# Shaping a minibinder against a bacterial ABC transporter

Our target was a bacterial ABC transporter, possibly just one domain of it: MIQVENLWVEYRDFSLKEINLTVPSSSCHLLIGPTGCGKTTLLEAILGFKKVSQGSIFLEGKDISHLPVHKRGFSYVPQDLAIFPHLTVEENITYGIKFGKVENKQERIRFAFELAEAFGISHLLKKKASFLSGGERQRVALARALASGQRYLLLDEPFSSLHEGLKRELWLLLKELQKTLGLTILMVSHDLEETFFMADYVTVMIEGKILQSDTKEKVYREPKNIKVASYFGIKNIFNGIIKKIDHKDATIFCEEINKEITLPREKILKISSSQIKFGIREEEIIILRPDLPSKKENLIEGIVEEIYPFGPKTWVRFKPLYSKKAIEIILPDYALNKINLRPSKKITVTLPKEKIFVLEED

The starting minibinder had 76 residues: SGFEKLLKIAKDEYGFTDEELDVVEEVLEIFYENFGIKFSDVNLDEFTEKELRSLAIINKMDFMPSIEELVEKRRQ

The two are predicted to dock like this:
Amino acid sequence: MIQVENLWVEYRDFSLKEINLTVPSSSCHLLIGPTGCGKTTLLEAILGFKKVSQGSIFLEGKDISHLPVHKRGFSYVPQDLAIFPHLTVEENITYGIKFGKVENKQERIRFAFELAEAFGISHLLKKKASFLSGGERQRVALARALASGQRYLLLDEPFSSLHEGLKRELWLLLKELQKTLGLTILMVSHDLEETFFMADYVTVMIEGKILQSDTKEKVYREPKNIKVASYFGIKNIFNGIIKKIDHKDATIFCEEINKEITLPREKILKISSSQIKFGIREEEIIILRPDLPSKKENLIEGIVEEIYPFGPKTWVRFKPLYSKKAIEIILPDYALNKINLRPSKKITVTLPKEKIFVLEED
Amino acid sequence: SGFEKLLKIAKDEYGFTDEELDVVEEVLEIFYENFGIKFSDVNLDEFTEKELRSLAIINKMDFMPSIEELVEKRRQ
Repeated sequence: MIQVENLWVEYRDFSLKEINLTVPSSSCHLLIGPTGCGKTTLLEAILGFKKVSQGSIFLEGKDISHLPVHKRGFSYVPQDLAIFPHLTVEENITYGIKFGKVENKQERIRFAFELAEAFGISHLLKKKASFLSGGERQRVALARALASGQRYLLLDEPFSSLHEGLKRELWLLLKELQKTLGLTILMVSHDLEETFFMADYVTVMIEGKILQSDTKEKVYREPKNIKVASYFGIKNIFNGIIKKIDHKDATIFCEEINKEITLPREKILKISSSQIKFGIREEEIIILRPDLPSKKENLIEGIVEEIYPFGPKTWVRFKPLYSKKAIEIILPDYALNKINLRPSKKITVTLPKEKIFVLEED
Repeated sequence: SGFEKLLKIAKDEYGFTDEELDVVEEVLEIFYENFGIKFSDVNLDEFTEKELRSLAIINKMDFMPSIEELVEKRRQ
């Protein structure tokens, strides 16, 4: 388990502020946020490359804040991969073992070759790294980082330069190795698909601060505040007034869409004001089909204003009757064909109660 | 020069102390000697910034003797 407690870092005209982070053992933890928010700085502080102004860093309960970089027990893949193009694949993977102070050198060299086999690069061992493809270089970098036998892997945007097909192949391979080797991974990324594919846990960082850190499901479905929701590009965020609370549900009046909305009572338990902000992800809204059974929760009638196909998905702008604000909907293209959706068509949508989230104040 | 760029990256981005910076050349000599290469034959002016960052990272993480050991040796 990696633990960061009350960490502050001053670096040029930037700072990390009051960082608290837990990376559970044998988990994959994604650190995400806008460019320049401090993700790499936090990684480098954990590694020991940046001076820490306040706070402590623990590995398996041991304070490592005072240890030099090479004694902290991390494997690291920087964004630039740290591969020597003039050396062979074998030399890149094994040089730290052959020429370092490593116990059981023969066992570690055998493990390095097992990693090369697992990454499908054994046939490349004698090849100079300068002749590798982008995907092959990634595999060599990961194999080299793991060859040390360290169980704590820190990755800085390791797949950002790869085509989408190659990314997916390496994601699957890394997930398999994480399980078989019991790796604890902290990965910096700005790719949301990669994040929600790879992660067990997600941490959102903005302007040198952690705004939310939780399971990927909770971060995806329940963004903590408007800054997190905006980072995910969520468009359906509304203001509402709590009108009543019963034993199961709360009723919210939303003037923007001229509708009362119900949601589970537990979603407002931490809210101290009758005025709230709430939202729903565009892909969670359901267009009612008369030929299919559906939950009839938060039914809203309105008009389709615009339809924009984009690859395998379609974005729909929907205007509720007598509303001031549109509702944004995203559905897969195959669902579009089943609905025969067109501009100006009158439709009814359902906002499932369990899919509505309530934003906390900043 | 490339070596001057390396020292600047090491200091500014990776937190090398002045004592550590003083031994970077010796660390690189040992690294290249492991591959039968004289460091005097290595032209760091031909290295990209990415390659120079790699040298700084590996200098602190993976090299033996560690940069700390060489700093301590020079104090004697």

On the target, the site ran from a hydrophobic patch around Phe49, Val69 and Tyr76, across a loop spanning Asp80 to Leu87, to a helix carrying Tyr95, Lys98 and Phe99. Nothing was measured in a lab: every structure and outcome was computed. Each design was made from, and compared with, the best one so far, which I'll call the parent.

## The hydrophobic patch and the Tyr95 region

Let's begin with p.Lys60Arg, in the binder's third helix, where lysine lay against target Phe49 and Val69. The substitution likely disfavored complex formation. Arginine kept Phe49 but lost Val69, and binder Phe31 and Ile58 lost contact with target Tyr95. Perhaps the broad guanidinium group fitted less neatly than slender lysine, despite having the same charge.

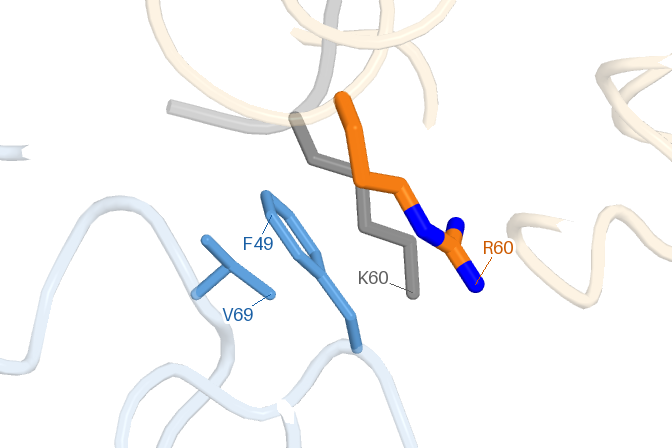
Binder p.Lys60Arg, with the old side chain in gray, the new one in orange, and target Phe49 and Val69 in blue. Each close-up shows one of several predicted models, with close polar atoms joined by dashes; the text counts only contacts that most of the models share.

One turn away, p.Ile57Tyr replaced an isoleucine that touched target Phe49, Tyr76 and Pro78. The predicted effect on binding was unfavorable. The binder could not be placed reliably, so no new contacts explained the result. The larger, more polar ring may have been awkward in this particular sequence.

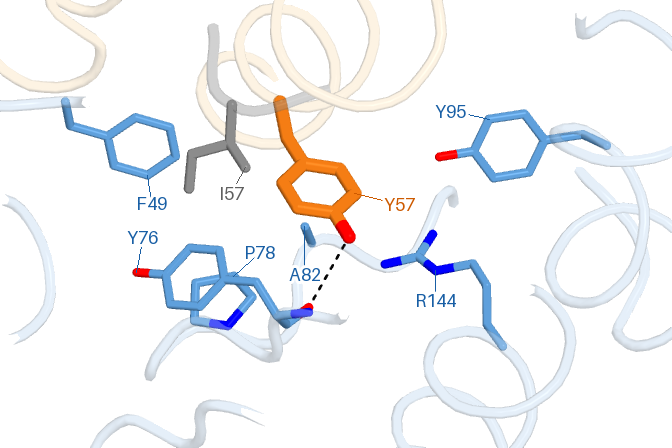
Binder p.Ile57Tyr among target Phe49, Tyr76, Pro78 and Ala82.

The next design paired p.Phe31Trp with p.Met64Asp. Phe31, in the binder's second helix, met target Phe84, Leu87 and Tyr95, while Met64, in the third, met target Gly100 and Lys101. Binding was predicted to be far weaker than in the parent, and the complex had no dependable arrangement. Either the bulkier ring or the new charge could have been responsible.

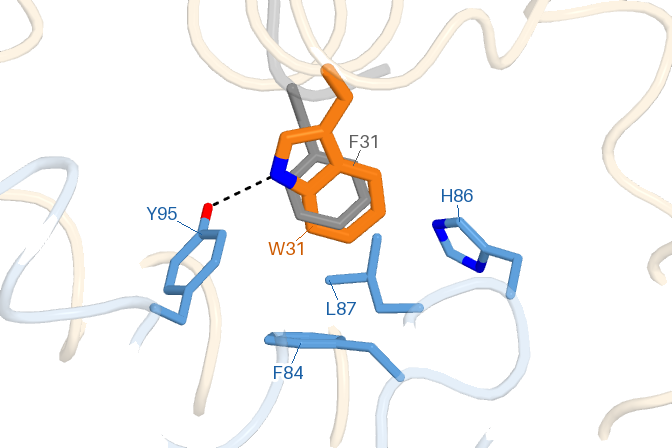
Binder p.Phe31Trp with target Phe84, His86, Leu87 and Tyr95.

Then came p.Ile57Leu with p.Asp62Ile. Binder Ile57 sat on the hydrophobic patch, and binder Asp62 hydrogen-bonded to target Tyr95. The pair likely left complex formation about unchanged. Leucine kept the same partners, while the new isoleucine lay against target Tyr95 and Gly96 without that hydrogen bond. Nonpolar contact may have compensated, as may a new hydrogen bond from binder Tyr32 to target His86.

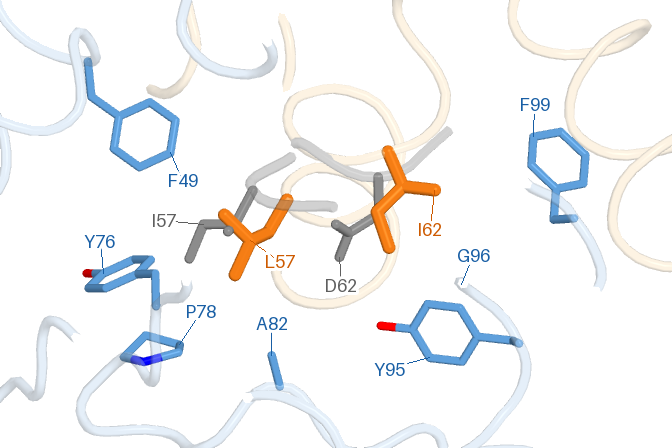
Binder p.Ile57Leu and p.Asp62Ile with target Phe49, Tyr76, Pro78, Tyr95 and Gly96.

## Along the target's loop

With p.Glu51Val, we turn to a third-helix glutamate that only grazed target Pro85. The computed effect was strongly unfavorable, and the binder's position became uncertain. So slight a contact hardly explained this. Valine is a poorer helix former and removes a negative charge near the helix's start, so the binder's own structure may have suffered.

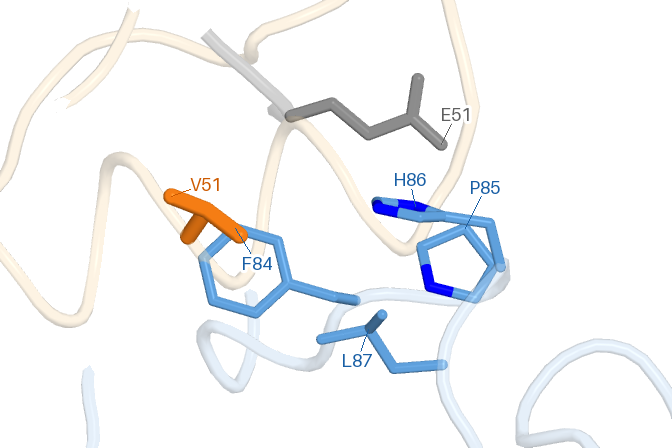
Binder p.Glu51Val laid onto the parent's pose, beside target Phe84, Pro85, His86 and Leu87.

In the second helix, p.Tyr32Ser removed a ring that brushed target His86. Modelled binding was about as strong as in the parent. Serine made no lasting contact with the target, suggesting that the ring had contributed little in this parent.

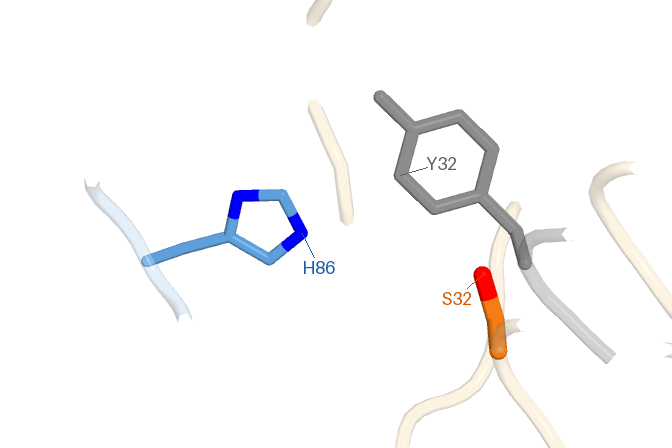
Binder p.Tyr32Ser beside target His86.

Next door, p.Phe31Gln replaced the ring lying among target Phe84, Leu87 and Tyr95. This likely made little difference to complex formation. Glutamine only skimmed Phe84, but binder Tyr32 settled against target His86, and binder Met64 and Pro65 against target His70. Those adjustments may have offset the lost aromatic contacts.

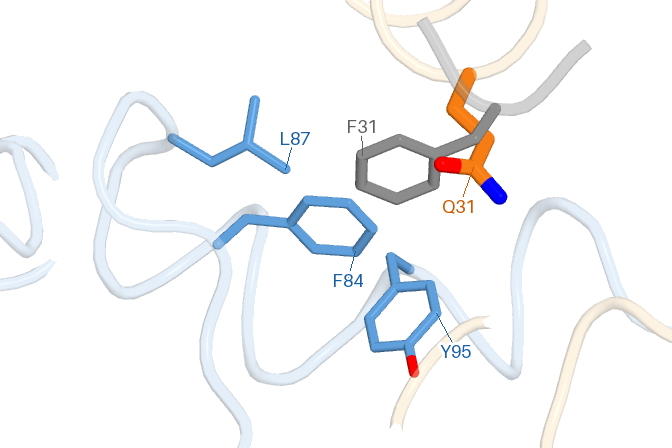
Binder p.Phe31Gln with target Phe84, Leu87 and Tyr95.

Another design combined p.Lys50Arg with p.Ile57Tyr, replacing the third-helix lysine beside target Asp80 and the isoleucine on the hydrophobic patch. The prediction showed essentially no effect. Arginine stayed against Asp80, and tyrosine reached target Ala82 as well as Phe49, Tyr76 and Pro78. Since tyrosine alone had fared worse, arginine apparently offset its cost, though the contacts did not show how. The starting design was still the parent.

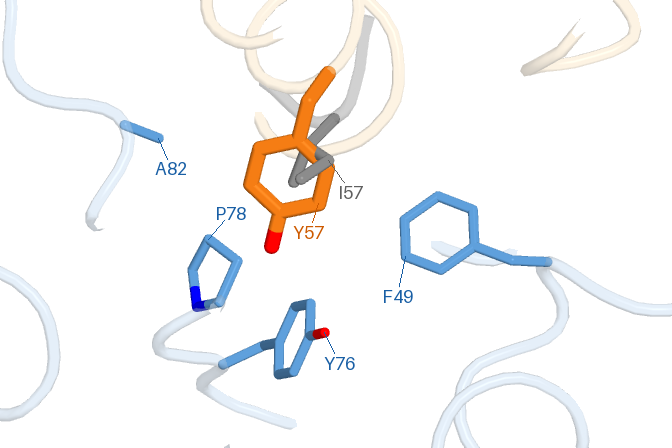
Binder p.Ile57Tyr with target Phe49, Tyr76, Pro78 and Ala82.

## Around target Phe99 and His86

Now consider p.Asn34Val, in the second helix, where asparagine rested on target Phe99. Binding was predicted to be far stronger, and this design became the parent. Valine itself touched target Lys98 and Phe99 only lightly. However, binder Ile30 and Phe31 now met Phe99 as binder Phe35 left it, and binder Tyr32 hydrogen-bonded to target His86. Replacing a polar amide with a small hydrophobic group may have let the helix sit better against the aromatic surface.

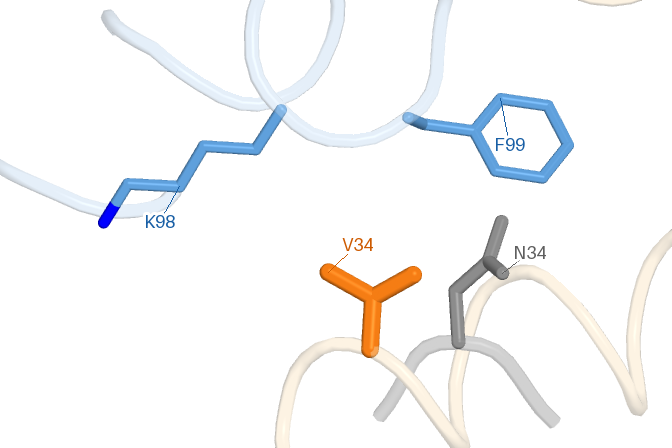
Binder p.Asn34Val beside target Lys98 and Phe99.

In the loop before the binder's third helix, p.Phe47Trp enlarged a ring that scarcely reached target His86. It likely favored complex formation, and it was carried forward with Val34. Tryptophan lay against target Pro85 and His86, while binder Tyr32 gained target Phe84. The larger indole plausibly spanned a gap that phenylalanine had left open.

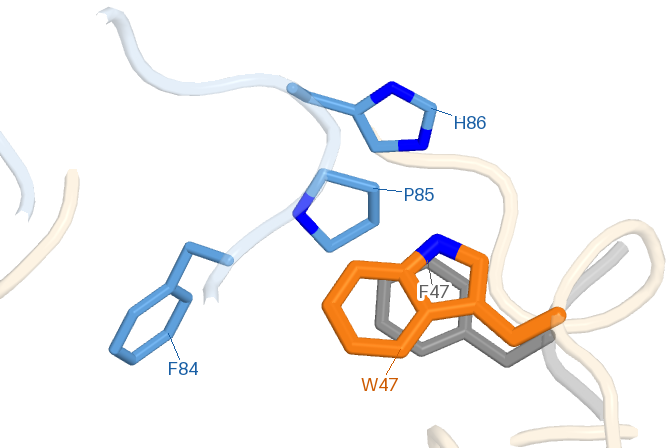
Binder p.Phe47Trp with target Phe84, Pro85 and His86.

On this parent, p.Phe31Trp was tried alone, at a phenylalanine now surrounded by target Phe84, Leu87, Tyr95 and Phe99. The modelled effect was strongly unfavorable, with no trustworthy placement of the binder. Given that glutamine had been tolerated earlier, I'd infer that this position was more sensitive to bulk than to polarity.

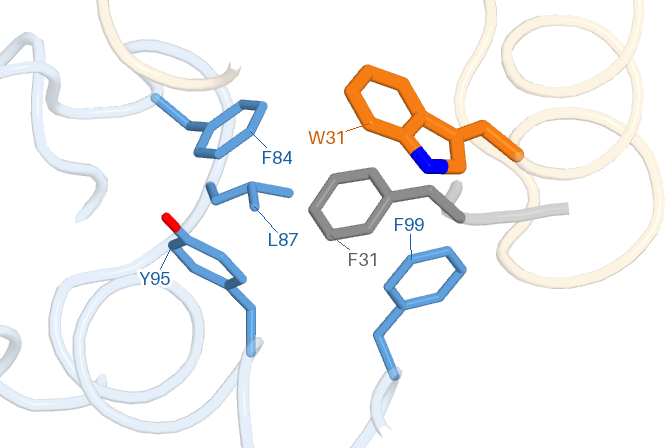
Binder p.Phe31Trp laid onto the parent's pose, among target Phe84, Leu87, Tyr95 and Phe99.

## Along the binder's third helix

With p.Lys60Asp, we return to the lysine lying across target Phe49 and Val69. Computed binding was far weaker than in the parent, and no reliable complex emerged. Aspartate reverses the charge and lacks the long hydrocarbon stretch that can cover nonpolar neighbors. Because arginine had also fallen short, lysine's shape probably mattered, beyond any role for its charge.

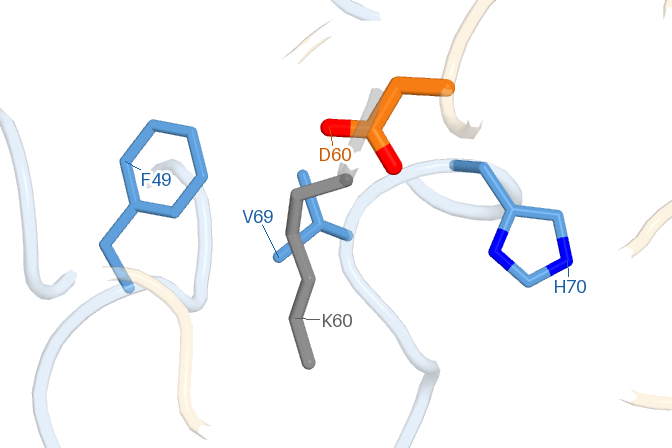
Binder p.Lys60Asp laid onto the parent's pose, near target Phe49, Val69 and His70.

Next, p.Glu49Ile came with p.Phe63Leu. Binder Glu49 had no consistent partner on the target, whereas binder Phe63 leaned on target Tyr95 and Phe99. The pair likely disfavored complex formation by a wide margin, and the binding geometry was unresolved. Losing aromatic contact was one plausible cause, but replacing a charged residue with isoleucine could also have mattered.

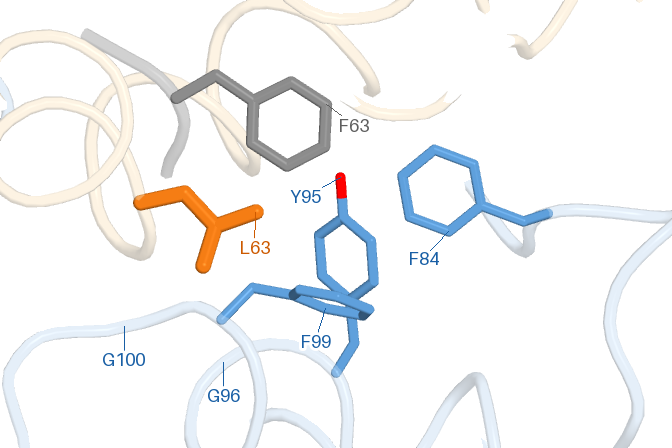
Binder p.Phe63Leu with target Phe84, Tyr95, Gly96 and Phe99.

The substitution p.Lys50Asp reversed the charge of the lysine touching target Asp80. It had no appreciable predicted effect, so the parent stayed. Aspartate remained against Asp80 despite their like charges, suggesting that charge pairing counted for little here.

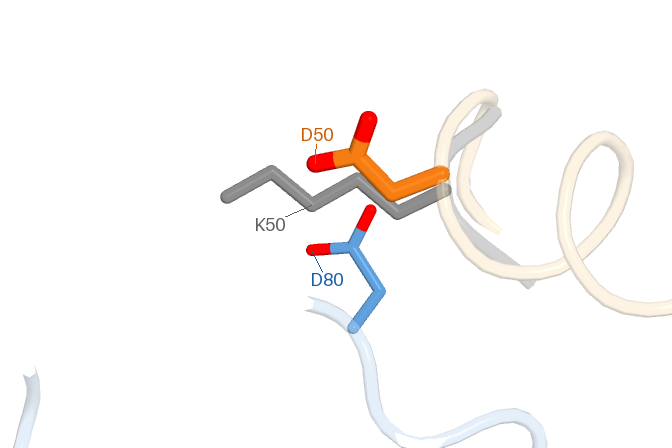
Binder p.Lys50Asp beside target Asp80.

Then p.Glu51Asp was joined with p.Ser54Gly. The glutamate lightly touched target Pro85, and the serine sat against target Ala82. Binding was predicted to be stronger than in the parent, and both substitutions were kept. Aspartate made fuller contact with Pro85, while glycine hardly reached Ala82. Shorter residues may have eased the fit against the loop while preserving the charge that valine had removed, but neither substitution could be credited alone.

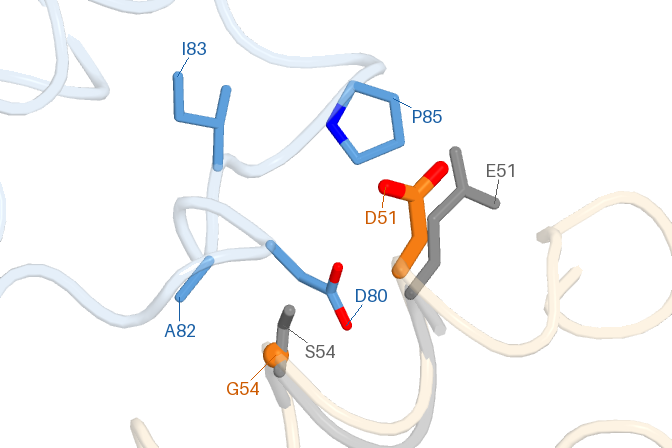
Binder p.Glu51Asp and p.Ser54Gly with target Asp80, Ala82, Ile83 and Pro85.

## The interface as a whole

The best design carried p.Asn34Val, p.Phe47Trp, p.Glu51Asp and p.Ser54Gly. It ranked far above the start, with a confidently predicted interface.

Its sequence was: SGFEKLLKIAKDEYGFTDEELDVVEEVLEIFYEVFGIKFSDVNLDEWTEKDLRGLAIINKMDFMPSIEELVEKRRQ

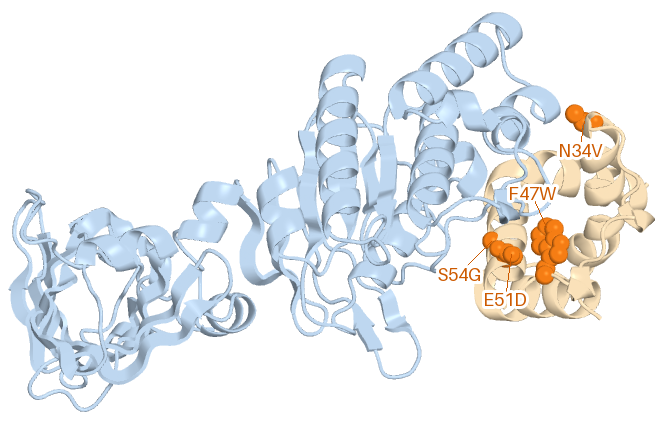
The final complex, with the target in pale blue, the binder in pale orange, and side chains differing from the start as orange spheres.

So what did this target want? The predictions favored a largely nonpolar face with carefully sized side chains. Binder Ile57, Lys60 and Met61 covered the hydrophobic patch, with lysine the best residue tried at 60. Binder Phe31, Ile58 and Phe63 covered the target's Phe84, Tyr95 and Phe99 cluster. Around that core, the predictions favored a small hydrophobic valine at binder position 34, a broad tryptophan at 47, and a short acidic aspartate at 51 together with glycine at 54. Position 50 accepted either charge.

They argued against tryptophan at binder position 31, valine at 51, arginine or aspartate at 60, tyrosine at 57 without arginine at 50, and isoleucine at 49 combined with leucine at 63.